# Substitutions in a minibinder against a Meloidogyne FH2 domain-containing protein

The target is an FH2 domain-containing protein from Meloidogyne.

Target sequence: MSFEDEQLSNQLEGWNALPAETLSKIKVIKSDAALLPTQKQELINALIDGLPDKAIDMIPDPPEFNKIPKELKECFKQIFRRKEKFSFKCMKADEMIYTLPDDQKAIFTAFKNSIIVFMGYT

Starting binder: ELKDYIKAFKMVEEVEIEDEEEDMELWSLVFRLLPIYFKDPKSPEYKNQLNYLVEVVEEKKKKQ

Structure prediction before any mutation:
Amino acid sequence: MSFEDEQLSNQLEGWNALPAETLSKIKVIKSDAALLPTQKQELINALIDGLPDKAIDMIPDPPEFNKIPKELKECFKQIFRRKEKFSFKCMKADEMIYTLPDDQKAIFTAFKNSIIVFMGYT
Amino acid sequence: ELKDYIKAFKMVEEVEIEDEEEDMELWSLVFRLLPIYFKDPKSPEYKNQLNYLVEVVEEKKKKQ
């Protein structure tokens, strides 16, 4: 296991509920130097889309997420539960963030960034 | 309260739209409700836009 794979495994510790086979496939994808970051993101997205909807619930809440109405948090998470290309999920998330008050924009941007790091790159 | 918004959001989730631009236009209508809601949740503008979205979704479902 490379140093980078070990860091990614540590970052995924809160995602231990993911099937071991899925985690193994994610590690292979993240380690593939022939893949562009966007290619890694779409491949990992496809693996997550093949799982029960609970996977998104394993992502740690960003700071101040408790200030957000529960319903808005669920709407945002539902964007990422859709079975579609990660680029479209990100476009929808960005549009939602754009419409929110500035303090909420910052909180949801942090959450989106956490999802992007999980999917393979910052 | 966002209960009616959540109901409309879930209705949009159930619609399968193959055309990417049409899909994004529908979702844009969903998200545009939020600033109207935050300005005044009881406004006629919010209620009218919410009803419009529901009508659009129902029309799209009938054609599928």
């Amino acid at each position: 296991m490379s140093f980078e794979d070990e860091q990614l495994s540590n970052q995924l510790e809160g995602w231990n509920a993911l099937p071991a086979e899925t985690l193994s496939k994610i590690k292979v994808i993240k380690s593939d130097a022939a893949l562009l970051p966007t290619q890694k993101q779409e491949l990992i997205n496809a693996l997550i889309d093949g799982l029960p909807d609970k996977a998104i619930d394993m992502i740690p809440d960003p700071p101040e997420f408790n200030k957000i109405p529960k319903e808005l948090k669920e709407c945002f998470k539902q964007i990422f539960r859709r079975k579609e290309k990660f680029s479209f999920k990100c476009m929808k998330a960005d549009e939602m963030i754009y419409t929110l008050p500035d303090d909420q924009k910052a909180i949801f941007t942090a959450f989106k960034n956490s999802i992007i790091v999980f999917m393979g790159y910052t | 309260e966002l209960k009616d918004y959540i109901k409309a959001f879930k209705m949009v989730e159930e619609v399968e739209i193959e055309d990417e631009e049409e899909d994004m236009e529908l979702w844009s209508l969903v998200f545009r409700l939020l600033p109207i809601y935050f300005k005044d949740p009881k406004s006629p503008e919010y209620k009218n836009q919410l009803n419009y979205l529901v009508e659009v979704v129902e029309e799209k479902k009938k054609k599928q």

Every structure and every effect on binding described here is computed rather than measured.

## 1. p.Tyr5Arg/p.Phe9Ser

Carrying p.Tyr5Arg/p.Phe9Ser, the modelled complex appears far less stable than the starting design, which remains the baseline. Tyr5 and Phe9, in the binder's first helix, both rest against target Cys75, and Phe9 also meets target Gln78. The variant cannot be placed reliably on the target. Exchanging both rings for polar side chains probably strips away useful packing, though neither substitution is tested alone.

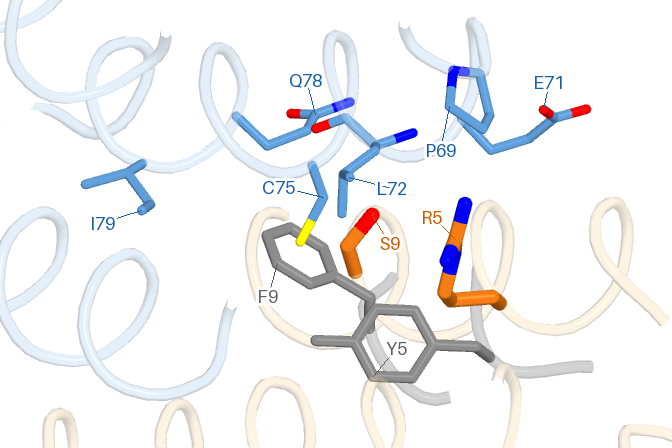
Close-up of p.Tyr5Arg/p.Phe9Ser near target Glu71, Leu72, Cys75 and Gln78, with old side chains gray, new ones orange and target residues blue. Throughout, dashed lines are the polar contacts of just the one model drawn; the text counts only contacts that most of the models share.

## 2. p.Phe9Leu/p.Phe38Glu

For p.Phe9Leu/p.Phe38Glu, the predicted binding verdict is strongly unfavorable, and the baseline stands. Binder Phe38, in the second helix, normally lies against target Leu72 and Pro101. No dependable binding arrangement emerges for the variant. A carboxylate plausibly suits that nonpolar patch poorly, and the smaller leucine at binder position 9 may add to the loss.

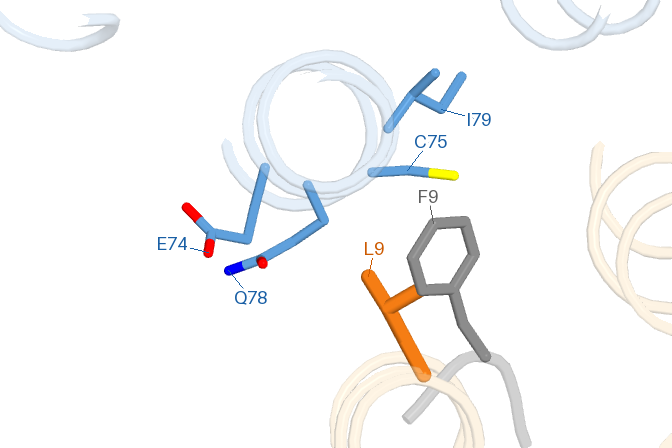
Close-up of p.Phe9Leu with target Glu74, Cys75, Gln78 and Ile79.

## 3. p.Phe31Tyr

If p.Phe31Tyr is applied to the binder, binding is predicted to drop sharply, so phenylalanine stays. Binder Phe31 reaches from the second helix to target Ile79, Lys92, Glu95 and Met96. Tyrosine adds only a hydroxyl, yet the binder's placement becomes uncertain. The site may lack either room for that group or a hydrogen-bond partner to offset its burial.

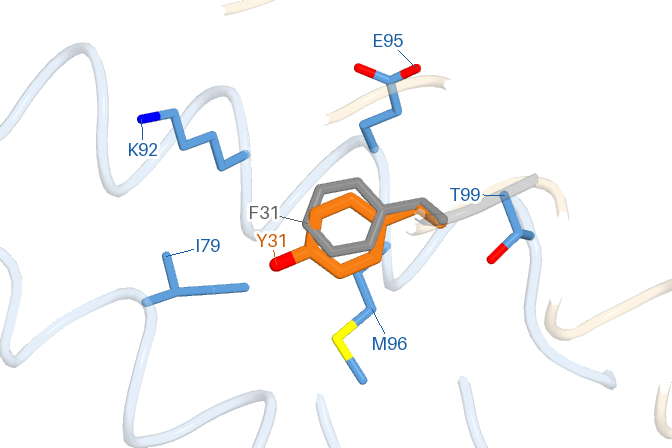
Close-up of p.Phe31Tyr, laid onto the earlier design's pose, with target Ile79, Lys92, Glu95, Met96 and Thr99.

## 4. p.Phe31Leu

If p.Phe31Leu is engineered into the binder, the target is expected to find it a looser partner, and the baseline is kept. Leucine still meets target Lys92 and Met96 but gives up Ile79 and Glu95, and some first-helix packing disappears too. A new salt bridge from binder Arg32 to target Glu95 does not compensate. Hydrophobicity alone seems insufficient here without the reach of the phenyl ring.

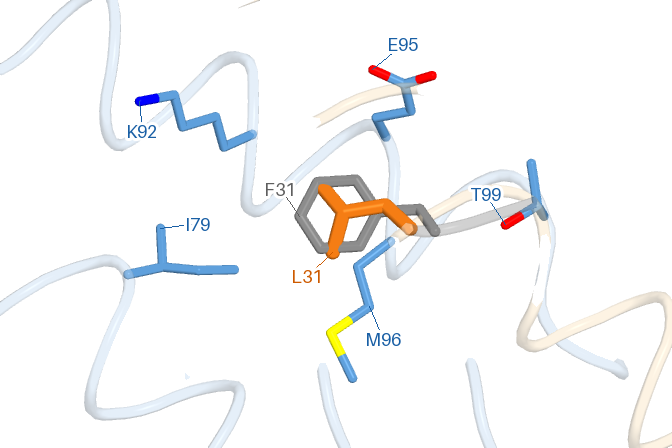
Close-up of p.Phe31Leu with target Ile79, Lys92, Glu95, Met96 and Thr99.

## 5. p.Leu34Trp

Taken alone, the p.Leu34Trp variant is predicted to bind less tightly than the baseline and is set aside. In the binder's second helix, Leu34 sits against target Met96. Tryptophan instead meets target Leu72 and Leu100 and hydrogen-bonds to Gln104. Meanwhile binder Leu2 and Phe38 lose target Leu72, and binder Tyr5 loses target Cys75. The bulky indole appears to gain its contacts at its neighbors' expense.

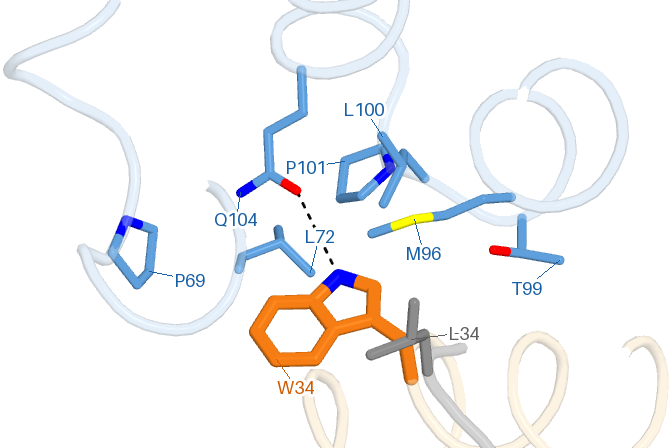
Close-up of p.Leu34Trp with target Leu72, Met96, Leu100 and Gln104.

## 6. p.Met24Ser

With p.Met24Ser, the computed complex appears less stable than the baseline, so methionine is retained. Binder Met24, in the second helix, lies along target Met91 and Lys92, whereas serine makes no lasting contact. A long, flexible, nonpolar side chain probably suits this surface, formed by a methionine and the hydrocarbon stem of a lysine.

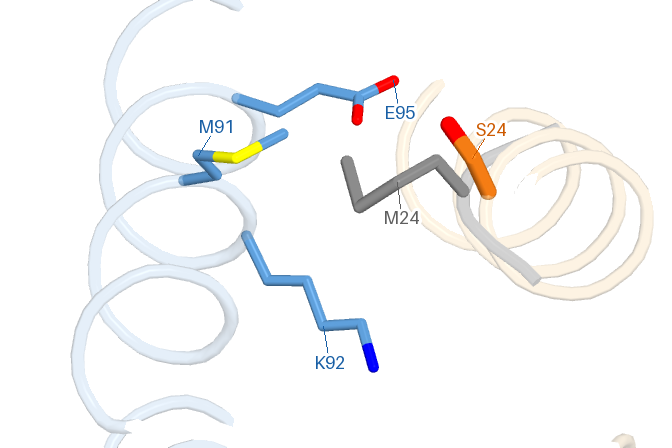
Close-up of p.Met24Ser with target Met91, Lys92 and Glu95.

## 7. p.Glu13Asn

For p.Glu13Asn, the predicted binding verdict is favorable, and this variant becomes the baseline. Glu13, in the binder's first helix, leans on target Gln78 and hydrogen-bonds to it. Asparagine bonds to target Arg82 instead. The shorter, neutral amide may fit better beside this arginine, which already has a charged partner in binder Asp23.

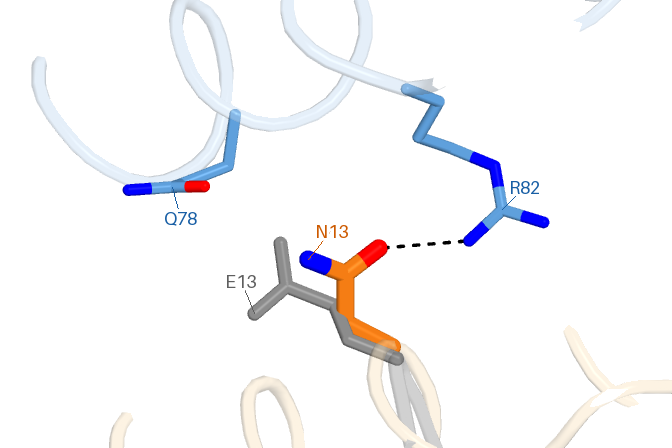
Close-up of p.Glu13Asn with target Gln78 and Arg82.

## 8. p.Met24Val/p.Phe38Met

If p.Met24Val/p.Phe38Met is applied, predicted binding falls steeply, and neither substitution is kept. Binder Val24 only grazes target Met91 and loses Lys92. Binder Met38 brushes target Leu72 and Gln104, where the ring had covered Leu72 and Pro101. Binder Leu34 also parts from target Met96. Both replacements are nonpolar, which suggests that length and shape matter at one or both sites.

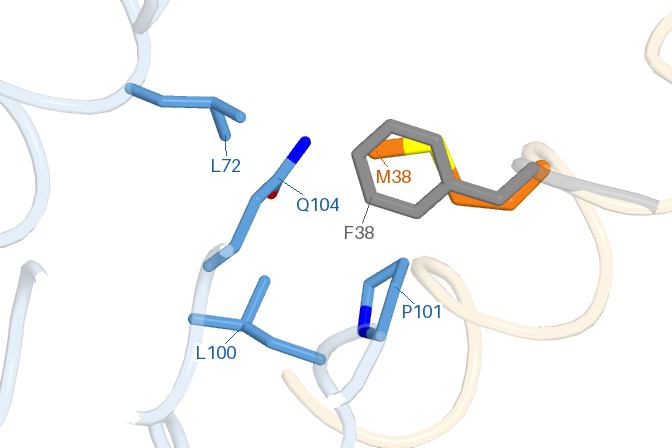
Close-up of p.Phe38Met with target Leu72, Leu100, Pro101 and Gln104.

## 9. p.Ser28Gly

With p.Ser28Gly built into the binder, the target is expected to find it an essentially unchanged partner, and the baseline stays. Binder Ser28, in the second helix, hydrogen-bonds to target Glu95, while glycine has no hydroxyl and hardly reaches it. That bond apparently contributes little, perhaps because water can take its place.

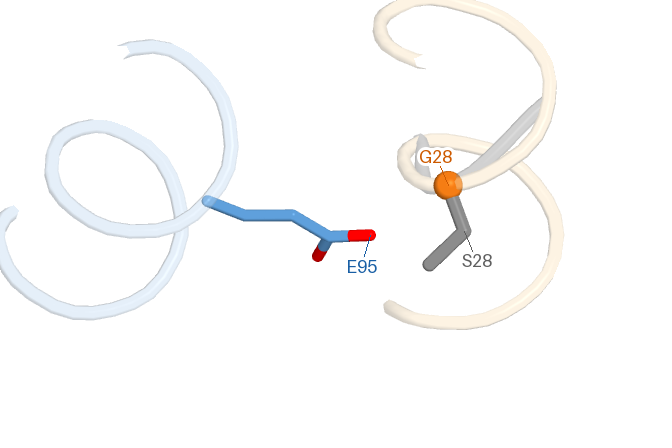
Close-up of p.Ser28Gly with target Glu95.

## 10. p.Leu2Phe

On its own, p.Leu2Phe is predicted to bind about as tightly as the baseline and is not adopted. At the start of the binder's first helix, phenylalanine covers target Glu71 and Leu72 just as leucine does. Binder Asn13 gains a hydrogen bond to target Gln78, while binder Tyr5 and Phe38 lose target Cys75 and Leu72, respectively. The site seems to accept a larger nonpolar group without rewarding it.

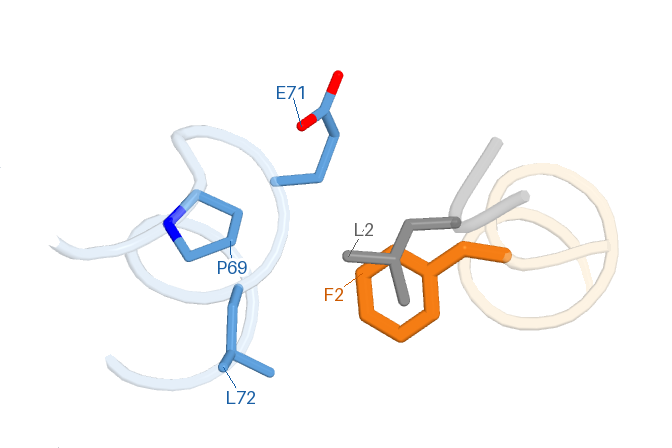
Close-up of p.Leu2Phe with target Pro69, Glu71 and Leu72.

## 11. p.Pro35Thr

Carrying p.Pro35Thr, the modelled complex appears about as stable as the baseline, which is retained. Binder Pro35, within the second helix, rests on target Thr99, and threonine only skims it. Binder Leu2 also loses target Glu71, and binder Tyr5 loses target Cys75. These contacts may be dispensable, or removing a proline from the helix may offset their loss.

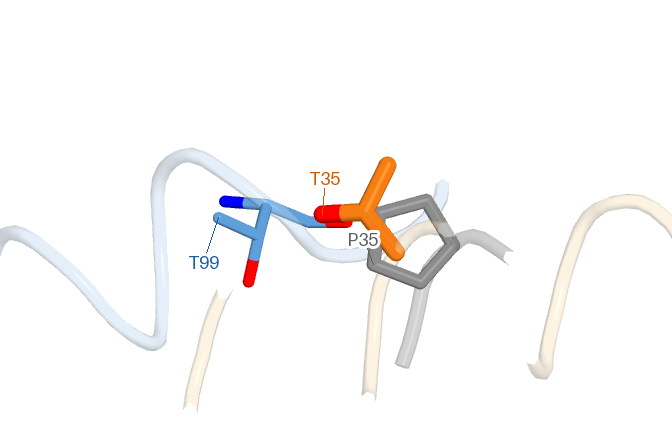
Close-up of p.Pro35Thr with target Thr99.

## 12. p.Phe9Leu/p.Glu20Ser

For p.Phe9Leu/p.Glu20Ser, the computed binding verdict is strongly unfavorable, leaving the baseline in place. Binder Leu9 keeps target Cys75 and Gln78, but Ser20, in the binder's second helix, scarcely reaches target Phe88, which glutamate lies against. Despite new first-helix contacts, target Arg82 loses its hydrogen bond to binder Asn13 and its packing with binder Trp27, and binder Phe38 leaves target Pro101. Either smaller side chain could be shifting how the binder sits.

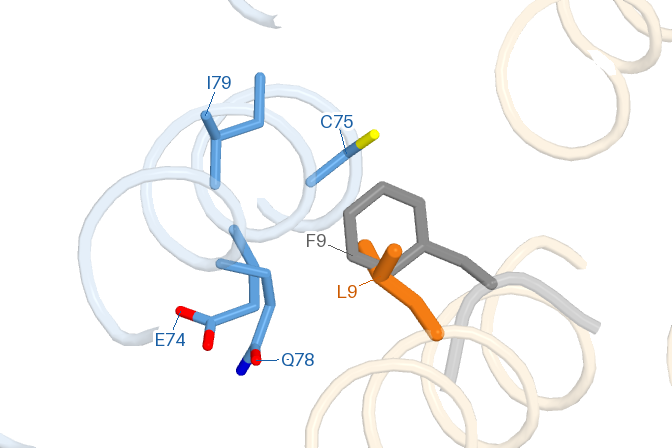
Close-up of p.Phe9Leu with target Glu74, Cys75, Gln78 and Ile79.

## 13. p.Ser28Asn

If p.Ser28Asn is applied, binding is predicted to stay roughly flat, so serine remains. Asparagine trades the hydrogen bond to target Glu95 for a marginal contact, and binder Ile6 picks up target Glu74. As with glycine, losing the serine's bond seems to cost little.

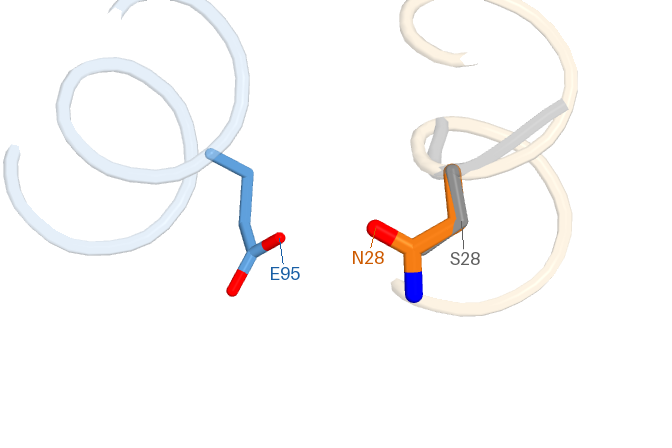
Close-up of p.Ser28Asn with target Glu95.

## 14. p.Glu20Asp/p.Phe31Lys

If p.Glu20Asp/p.Phe31Lys is engineered into the binder, the target is expected to find it a far looser partner, and the pair is dropped. The variant has no trustworthy placement from which to read contacts. Lysine puts a charge where a ring had met target Ile79 and Met96, a likely cause given trials 3 and 4. Shortening the side chain beside target Phe88 may also contribute.

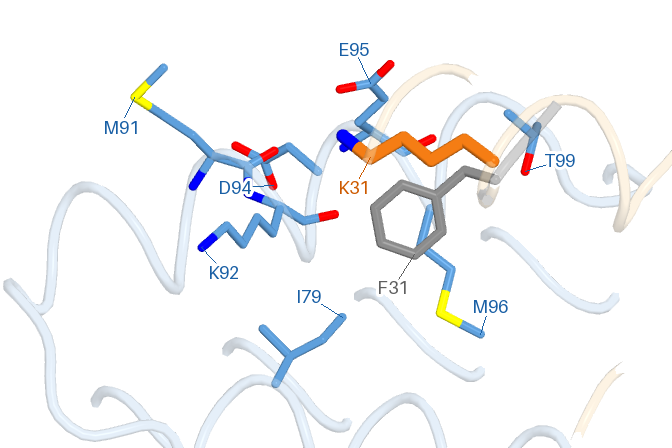
Close-up of p.Phe31Lys, laid onto the earlier design's pose, with target Ile79, Lys92, Glu95 and Met96.

## 15. p.Leu2Gln/p.Glu20Gln

The p.Leu2Gln/p.Glu20Gln variant is predicted to bind much less tightly than the baseline and is not carried forward. Binder Gln20 still lies against target Phe88, but binder Gln2 no longer holds target Glu71 or Leu72. Together with the tolerated phenylalanine, this suggests that position 2 needs a nonpolar side chain, although the lost charge at position 20 cannot be ruled out.

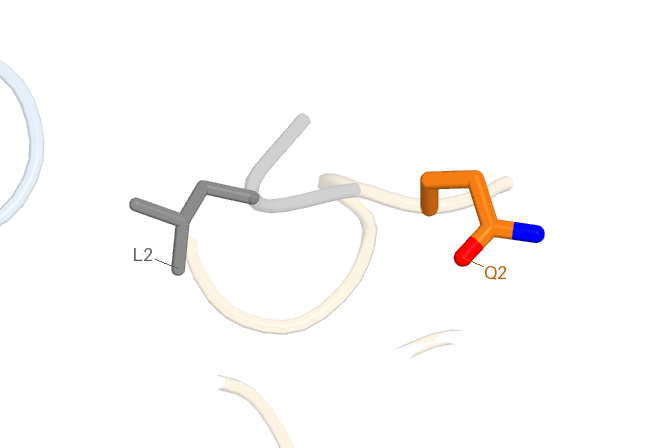
Close-up of p.Leu2Gln, with the old binder laid onto the new pose and no target residue near enough to draw.

## 16. p.Phe38Gly

Carrying p.Phe38Gly, the modelled complex appears less stable than the baseline, which stands. Glycine gives up the ring's contacts with target Leu72 and Pro101. Binder Leu2 also lets go of target Glu71 and Leu72, though binder Phe9 gains target Ile79. The ring at position 38 probably helps seat both binder helices at this end of the interface.

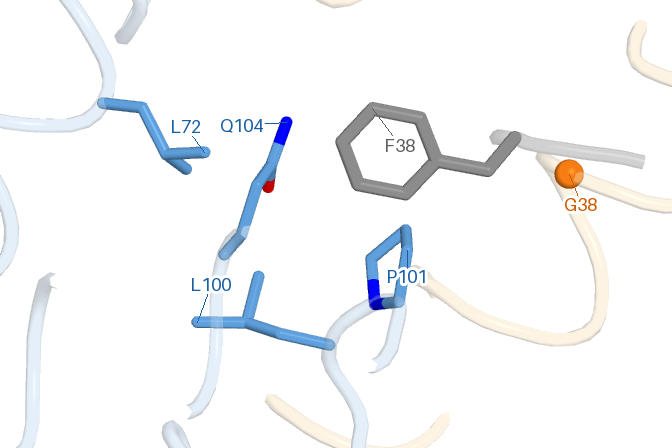
Close-up of p.Phe38Gly with target Leu72, Leu100, Pro101 and Gln104.

## 17. p.Phe9Ala/p.Leu34Ala

For p.Phe9Ala/p.Leu34Ala, the predicted binding verdict is strongly unfavorable, and both substitutions are discarded. Binder Ala9 still meets target Cys75 and Gln78. In the current baseline, binder Leu34 spans target Leu72 and Met96, whereas alanine just brushes Leu72. The first helix finds new contacts, but binder Leu2 loses target Leu72 and binder Trp27 loses target Arg82. The methyl groups probably bury too little surface, at one site or both.

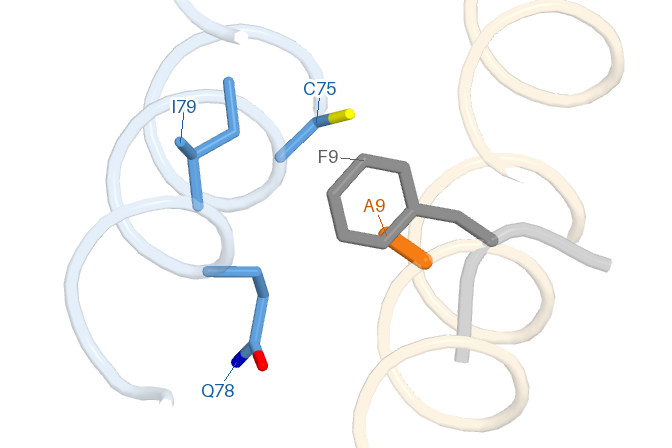
Close-up of p.Phe9Ala with target Cys75, Gln78 and Ile79.

## 18. p.Lys10Asn/p.Ser28Arg

If p.Lys10Asn/p.Ser28Arg is applied, binding is predicted to go up, and both substitutions enter the baseline. Binder Arg28 lies along target Glu95 and forms a salt bridge with it, replacing serine's hydrogen bond. Position 10, in the binder's first helix, has no persistent target contact before or after. Arginine's reach and charge, which glycine and asparagine lack, offer the likelier explanation, but neither substitution is tested alone.

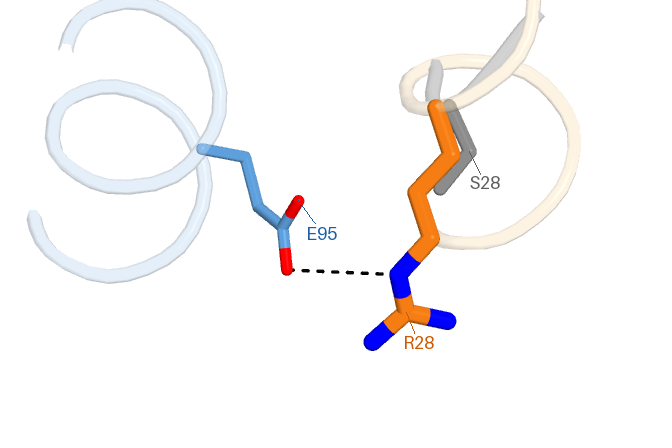
Close-up of p.Ser28Arg with target Glu95.

## The resulting design

The best design carries p.Lys10Asn/p.Glu13Asn/p.Ser28Arg. It is predicted to be a far better binder than the starting design, and its interface is modelled with confidence.

Final binder: ELKDYIKAFNMVNEVEIEDEEEDMELWRLVFRLLPIYFKDPKSPEYKNQLNYLVEVVEEKKKKQ

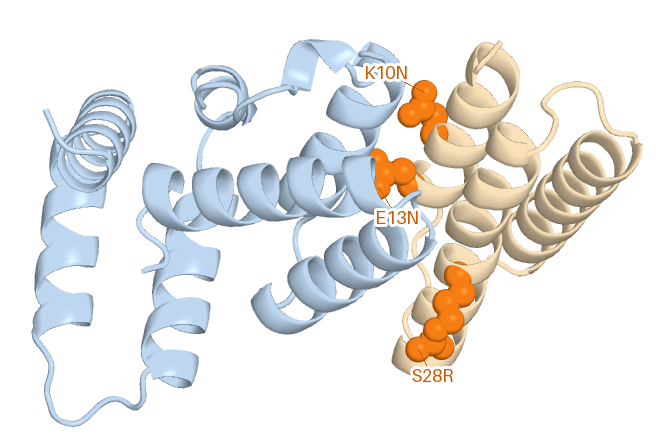
The whole final complex, with the target pale blue, the binder pale orange and the side chains that differ from the start as orange spheres.

## What this target wants from a binder

The predictions favor a closely fitted nonpolar face, mostly on the binder's second helix. Phe31, against target Ile79 and Met96, is preferred over leucine and strongly over tyrosine. Single substitutions also support a long Met24 against target Met91 and Lys92, a medium-sized Leu34 against target Leu72 and Met96, and Phe38 against target Leu72 and Pro101. On the first helix, the predictions favor leucine or phenylalanine at position 2 and phenylalanine at position 9, although the losses at both sites come only from paired substitutions. The same caution applies to binder Glu20 beside target Phe88.

Around that face, the predictions favor polar partners for the target's charges: asparagine at binder position 13 for target Arg82, and probably arginine at position 28 for target Glu95. Binder Asp23 forms salt bridges with target Arg82 and Lys92, and binder Trp27 lies against both, but neither is varied. Binder position 35 tolerates threonine.

The predictions disfavor shrinking the nonpolar anchors, placing polar or charged groups among them, and crowding position 34 with tryptophan. New contacts elsewhere do not make up for disturbing that fit.